Designing a minibinder against a CopY family transcriptional regulator

How can a small helical protein grip a surface with little hydrophobic area to bury? This site, on a CopY family transcriptional regulator from Candidatus Bathyarchaeota archaeon RBG_13_52_12, mixes both charges with serines, histidines and a glycine-rich loop. Polar groups that give up water need good partners in exchange.

The target sequence: MMKNIEYDMSQIGLRAVVKEWQEKVLRVVWETGEGINSRMVYEKVNKLLGSESISRASVINFLEDMREMGVLRGEERTGKGGHHWVYFPALDEAGFKRFVAEKLISSLLKSFPEETRKAIRST

The 86-residue starting binder: NFEELYYEIENIFYKAVRRYMKAQNELIEEEENEALKEMMQRRLERKLIEADKEFEELLEEKGESMTRSEARRRIQEIIRRYLLAQ

Modelled complex:
């Protein structure tokens, strides 16, 4: 799901590209600033969701997708019992918005190079 | 020590859970009926939440006394109960 950006034109802001719980994940990581592991993100996000819940596996998958895309940075803690990740912002909110815009525009340029360039000039 | 065991157990459990989740998401993506896809997604998430609860209860009950072998057995039981029961 997150490996391809899907843009919902009926939504405004971050909700156009991420679900509510995913936005909360990003905001938790951005607001913490220092390293945070998936367990703590999971706990904070579910507290913010009120009566709804999201699984830890879903949170972990999203954090890993964001790390792989360069939106988050991770430090792998190794040794005793294997590996786990501590997550940090690699992009702030403005940087994430630019990342999304660049991905969408690049896709359009690949598909409709001249029409996309013309459209950009007219806006 | 005990913190090392907890981290090891969490890694084993969530590696297995995420592997199951990946397989289920592939099946969901193949489904053409959008209403059925949504139902499958909600069912999967509910099962993952139930497994989370059982895992947390295990950690609270057995904390200091659990061996690695016992932990693996209990984790496999949770996975079988909530994720493979179909």
């Amino acid at each position: 799901m997150m490996k391809n950006i899907e843009y919902d034109m009926s939504q405004i802001g971050l909700r156009a590209v991420v679900k509510e719980w995913q936005e909360k994940v990003l905001r938790v990581v951005w607001e913490t600033g220092e390293g945070i592991n998936s367990r703590m993100v999971y706990e904070k996000v579910n507290k913010l969701l009120g009566s709804e819940s999201i699984s830890r596996a879903s949170v972990i998958n999203f954090l890993e997708d964001m790390r792989e895309m360069g939106v988050l940075r991770g430090e792998e803690r190794t040794g005793k019992g294997g590996h786990h990740w501590v997550y940090f912002p690699a992009l702030d909110e403005a940087g994430f918005k630019r990342f999304v815009a660049e991905k969408l525009i690049s896709s359009l340029l690949k598909s409709f190079p001249e029409e996309t360039r013309k459209a950009i000039r007219s806006t | 020590n005990f913190e090392e065991l907890y981290y090891e157990i969490e890694n084993i459990f969530y590696k297995a859970v995420r592997r199951y989740m990946k397989a289920q998401n592939e099946l969901i993506e193949e489904e053409e009926n959008e209403a059925l896809k949504e139902m499958m997604q909600r069912r999967l998430e509910r099962k993952l939440i139930e497994a989370d609860k059982e895992f947390e209860e295990l950690l609270e009950e057995k904390g200091e006394s659990m061996t690695r072998s016992e932990a693996r057995r209990r984790i496999q039981e949770i996975i079988r109960r909530y994720l493979l029961a179909q």

Every structure and binding effect described here is predicted by computer, not measured. Each step alters the working design, the best so far. Residues are the binder's unless assigned to the target.

1. What does Y7N+I49V do to the starting design? It comes out far behind in the prediction and is dropped. Tyr7, in helix 1, lies along target residues Gly81 to His84 and hydrogen-bonds to the last; Ile49, in helix 2, rests against target residues Ser53 to Ser55. With both shortened, no reliable complex emerges. Lost surface is a plausible cause, though either substitution could be responsible.

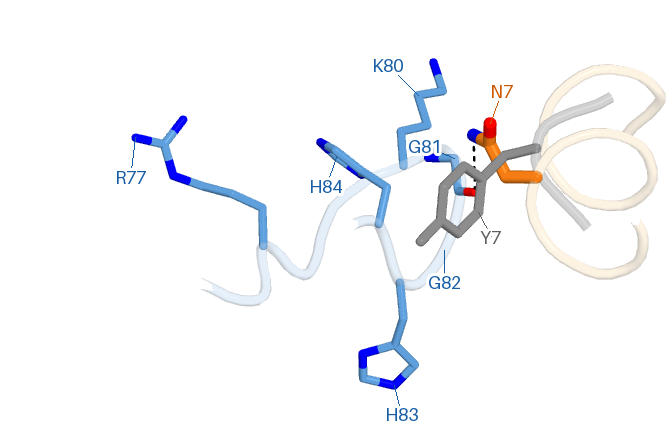
Y7N beside target Arg77 and Lys80 to His84, with the old side chain gray, the new one orange and target residues blue. Only one of the repeated predictions is pictured each time, with dashes for its possible hydrogen bonds; the text goes by what most predictions agree on, which may be fewer bonds.

2. How does E4D+E8H+N11S fare in helix 1? It is predicted to bind more weakly. Glu4 has a salt bridge to target Lys80 that the shorter aspartate lacks, and positions 8 and 11 lose their faint contact with the same loop. Arg18 trades packing on target Ile60 for salt bridges to target Asp65 and Glu68, apparently without making up the loss.

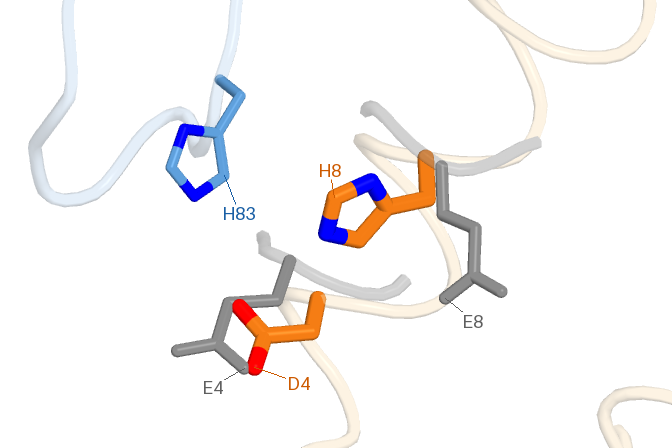
E4D and E8H near target His83, with the old binder superimposed on the new pose.

3. What follows from E4M+R18Q? The pair is predicted to be neutral and is not kept. Met4 gives up the bridge to target Lys80 and only grazes target Gly81. Gln18, mid-helix, preserves arginine's hydrogen bond to target Asn61 but not its packing on target Ile60. Neither lost contact seems essential here.

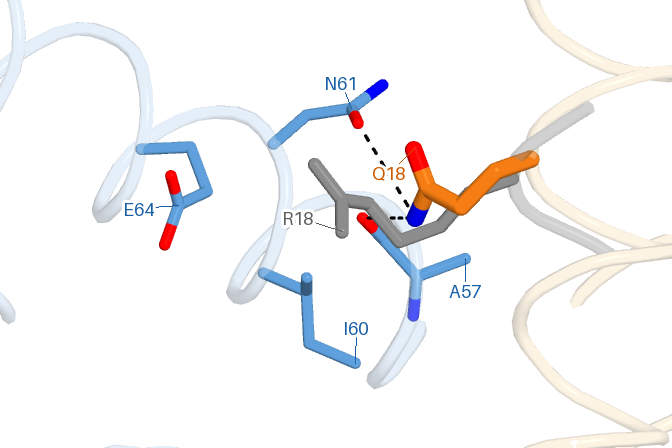
R18Q among target Ala57, Ile60, Asn61 and Glu64.

4. What is the effect of I49K+R74E? It comes out ahead in the prediction and becomes the working design. Lysine's hydrocarbon stem keeps isoleucine's contact with target Ile54 and Ser55, while the residue adds a hydrogen bond to the backbone of target Ser53. Arg18 shifts to the acidic partners seen in step 2, and Leu48 settles against target Ala57. Position 74, in helix 3, has no lasting target contact, yet its charge reversal may contribute.

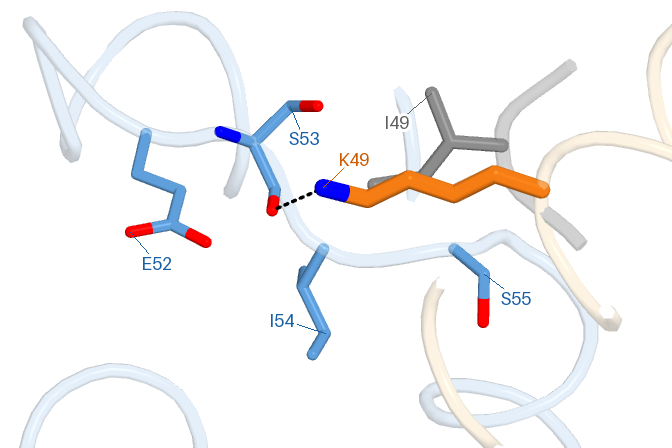
I49K alongside target Glu52, Ser53, Ile54 and Ser55.

5. Where does N25E+R81A leave the design? It is predicted to bind more tightly, and both substitutions are carried forward. Asn25, in helix 1, hardly reaches target Asn61; the longer glutamate hydrogen-bonds to it, despite sitting near the like charge of target Asp65. Lys22 now pairs with that aspartate, perhaps easing the repulsion, and Arg18 gains a bond to the backbone of target Asn61. Position 81 stays off the interface.

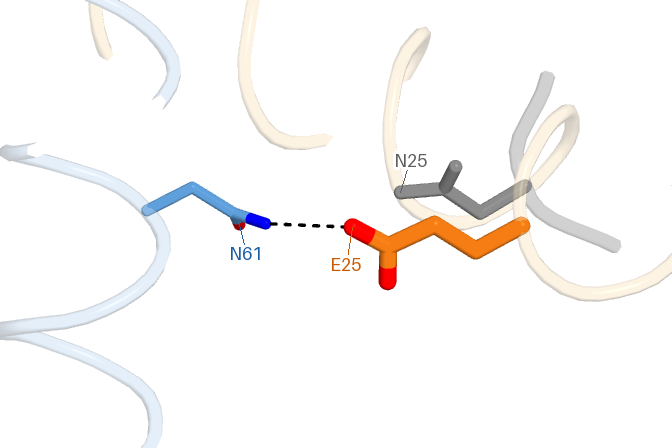
N25E next to target Asn61.

6. How does the design respond to Y7Q+E45L? The pair is predicted to be severely damaging. Tyr7 lies against target His83 and His84, while Glu45, in helix 2, hydrogen-bonds to target Ser55 and Ser58. Glutamine lacks the ring, leucine cannot make those side-chain bonds, and no dependable pose remains. As in step 1, replacing Tyr7 accompanies the collapse, but again alongside another substitution.

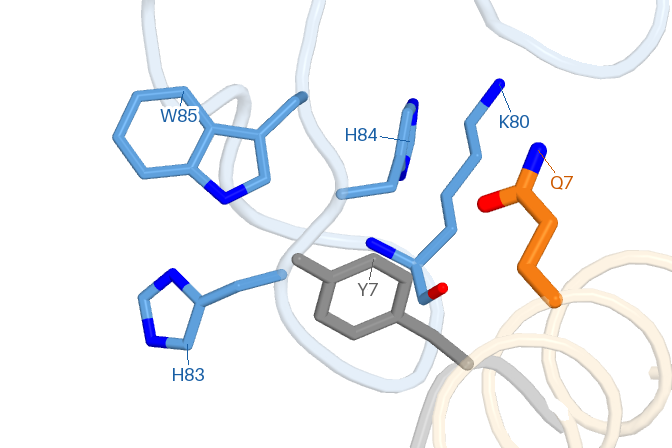
Y7Q near target Lys80, His83, His84 and Trp85.

7. What about E34P+Q41E, both in helix 2? They are predicted to be tolerated without benefit, so the working design stands. Position 34 makes no lasting contact. Glu41 turns glutamine's glancing approach to target Lys19 into a salt bridge, which may repay little more than the cost of shedding water.

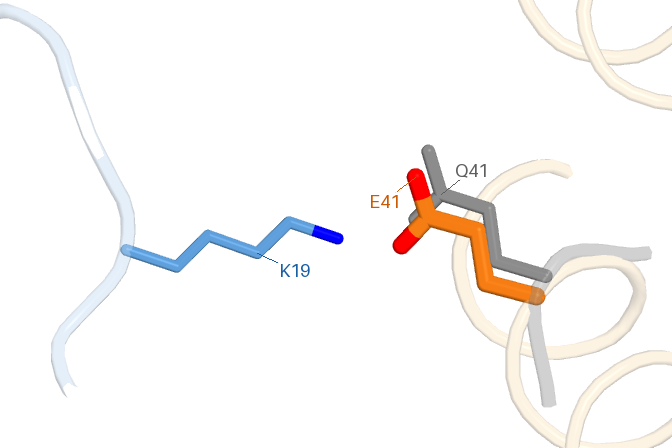
Q41E with target Lys19.

8. Does L5T+E26A+L48G change the outlook? The prediction stays about level, and the set is not adopted. Positions 5 and 26 are off the interface. Gly48 gives up leucine's packing on target Ala57, and Lys49 leaves target Ile54, while Asp52 moves against target Ser55. A large hydrophobic side chain therefore seems unnecessary at 48.

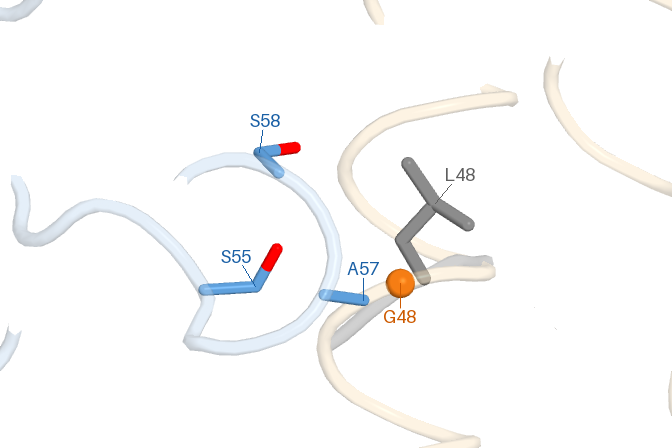
L48G near target Ser55, Ala57 and Ser58.

9. How does N11K+L48N+R68E compare? It is superior by the score and becomes the working design. Asn48 rests on target Ala57 as leucine did, neither 11 nor 68 holds a target contact, and Glu4 gains a hydrogen bond to target His83. A polar residue may suit the serine-flanked patch facing 48, but the contacts do not clearly explain the gain.

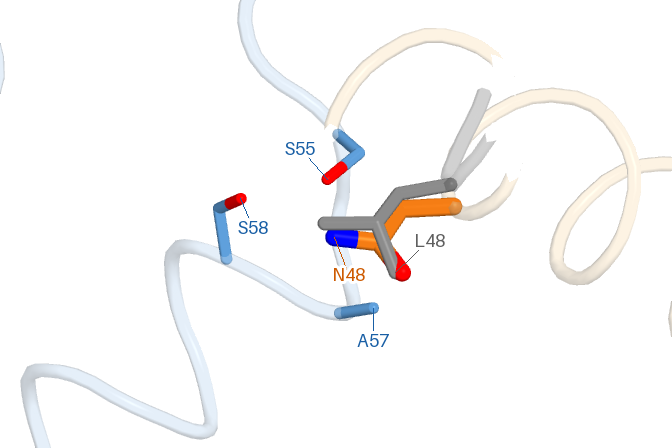
L48N facing target Ser55, Ala57 and Ser58.

10. What comes of Y6W+K49L? It is predicted to be neutral and is set aside. Trp6 loses tyrosine's hydrogen bond to target Arg39. Leu49 stays against target Ser55 but loses the bonds to target Ser53, and Glu4 leaves target His83. These contacts appear dispensable, which cautions against crediting step 4 to lysine's hydrogen bond alone.

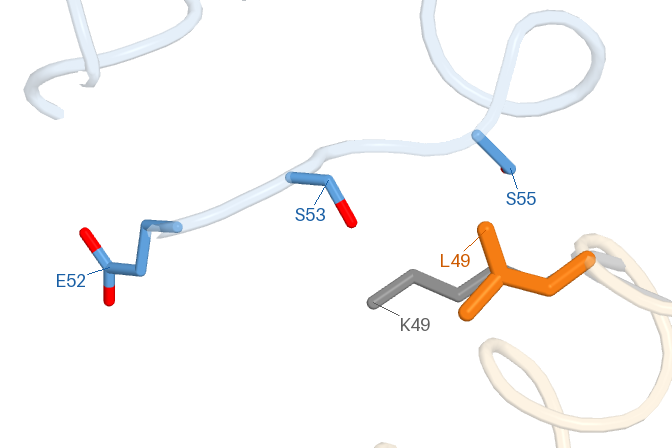
K49L beside target Glu52, Ser53 and Ser55.

11. What happens with R18Q+K22I? The design is predicted to bind far more weakly. Arg18 bonds to target Asn61, lies on target Glu64 and bridges to target Asp65 and Glu68; Lys22 pairs with target Asp65 and touches target Met1. Their uncharged replacements only skim the surface, and contacts with the glycine-rich loop shift too. R18Q was tolerated in step 3, before these bridges formed, so its cost probably depends on context, or much of the loss comes from K22I.

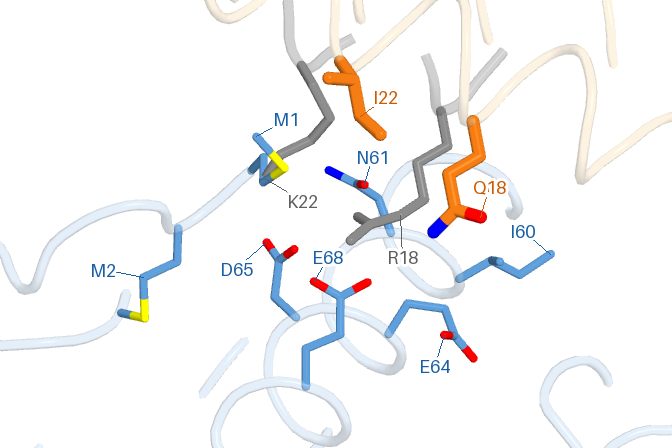
R18Q and K22I near target Met1, Asn61, Glu64, Asp65 and Glu68.

12. How does Y6F+E56G turn out? It comes out behind in the prediction. Phe6 lacks the hydroxyl that bonds to target Arg39, and Gly56 removes helix 2's salt bridges to target Arg39 and Arg56, although Glu10 picks up the former. Since step 10 tolerates losing the tyrosine's bond, E56G is the likelier cause; glycine may also loosen the helix.

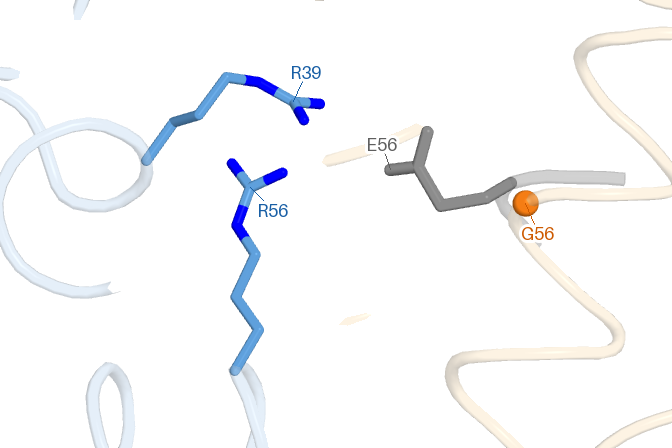
E56G opposite target Arg39 and Arg56.

13. What does E4S+K22R bring? It is predicted to be strongly deleterious. Ser4 loses glutamate's hold on target His83. Arg22 keeps the positive charge but exchanges target Asp65 for target Glu68 and the backbone of target Met1, while Glu56 loses its bridge to target Arg39. Conserving a charge need not conserve its partners.

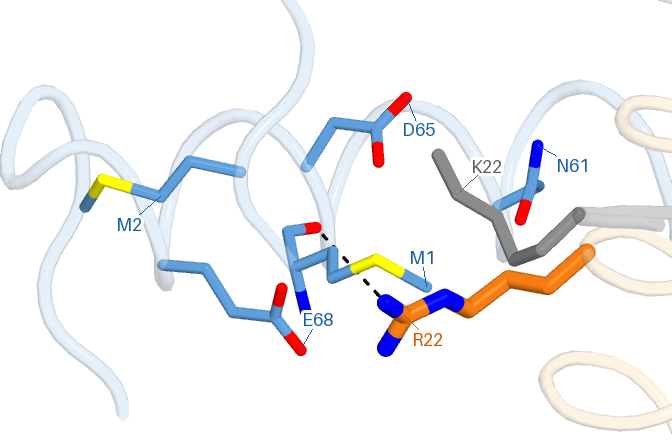
K22R among target Met1, Met2, Asn61, Asp65 and Glu68.

14. And E4S+K22V? This pair is inferior by the score, though less so than the previous one. Ser4 only brushes target His83, and Val22 loses the bridge to target Asp65. The two variants differ only at 22, so in this background arginine appears costlier than having no charge, perhaps because it favors a different arrangement of contacts.

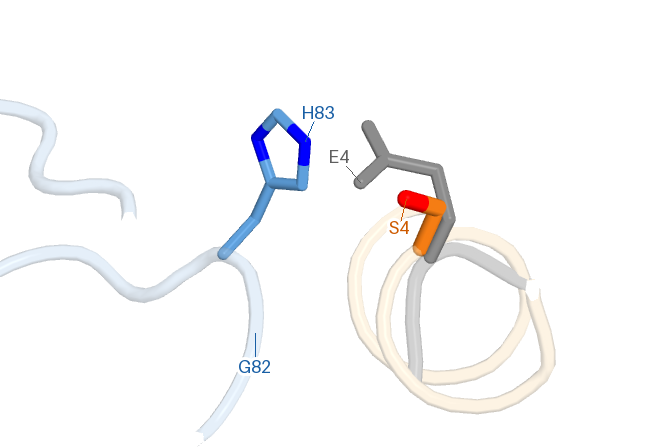
E4S beside target Gly82 and His83.

15. What is the result of E4S+E56Y? It is predicted to be damaging. Ser4 again makes only faint contact. Tyr56 hydrogen-bonds to target Arg56 but cannot replace glutamate's salt bridges, and Asp52 stops packing on that arginine. Every variant with Ser4 falls behind, yet none isolates it, and steps 3 and 10 tolerate losing Glu4's contacts.

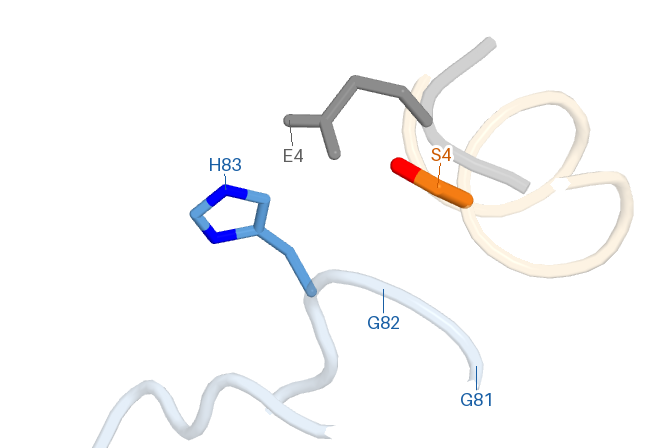
E4S along target Gly81, Gly82 and His83.

16. How does Y14F+D52S perform? It comes out far behind in the prediction. Phe14 keeps tyrosine's packing on target Arg56, Ala57 and Ile60. Ser52, however, loses aspartate's hydrogen bonds to the backbone of target Arg56 and Ala57, and the bonds from Glu4 to target His83 and Glu56 to target Arg39 also go. A carboxylate suits the exposed backbone amides at the start of a helix, making D52S the stronger suspect, though the missing hydroxyl at 14 may matter too.

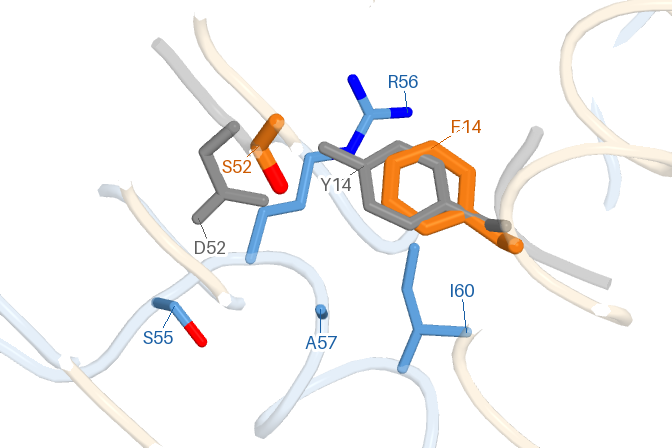
Y14F and D52S around target Ser55, Arg56, Ala57 and Ile60.

The best design is the one from step 9, carrying N11K+N25E+L48N+I49K+R68E+R74E+R81A. It comes out far ahead of the start in the prediction, with a confidently modelled interface.

Its sequence: NFEELYYEIEKIFYKAVRRYMKAQEELIEEEENEALKEMMQRRLERKNKEADKEFEELLEEKGESMTESEARREIQEIIRAYLLAQ

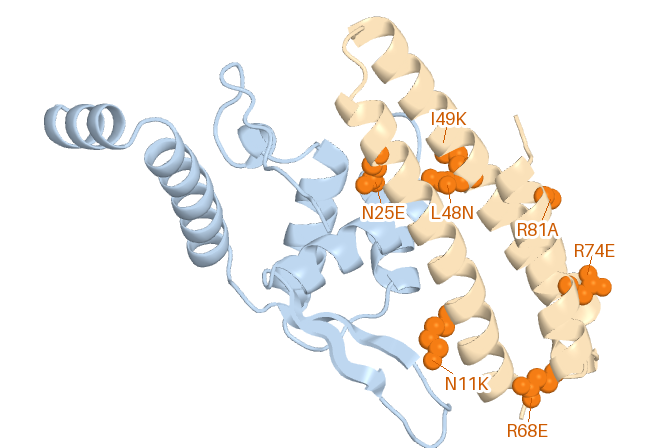
The whole final complex, target pale blue and binder pale orange, with side chains that differ from the start as orange spheres.

What does this target want from a binder? With the caveat that no substitution was tried alone, the predictions favor polar anchors around modest packing. On helix 1, they favor an aromatic ring at 7 against target His83 and His84, with Glu4 nearby. Arg18 and Lys22 answer target Asp65 and Glu68, and Glu25 reaches target Asn61. Tyr14 covers target Ile60, and Met21, never varied, rests on target Ala57.

On helix 2, they favor carboxylates: Glu45 for target Ser55 and Ser58, Asp52 for the backbone at the start of the target helix, and Glu56 for target Arg39 and Arg56. Position 48 is permissive, and 49 accepts lysine or leucine. Each retained set also removes an arginine outside the interface, so overall charge may matter. The predictions argue against losing the ring at 7, shrinking 4 to serine or aspartate, neutralizing the charged anchors, or treating arginine as equivalent to Lys22.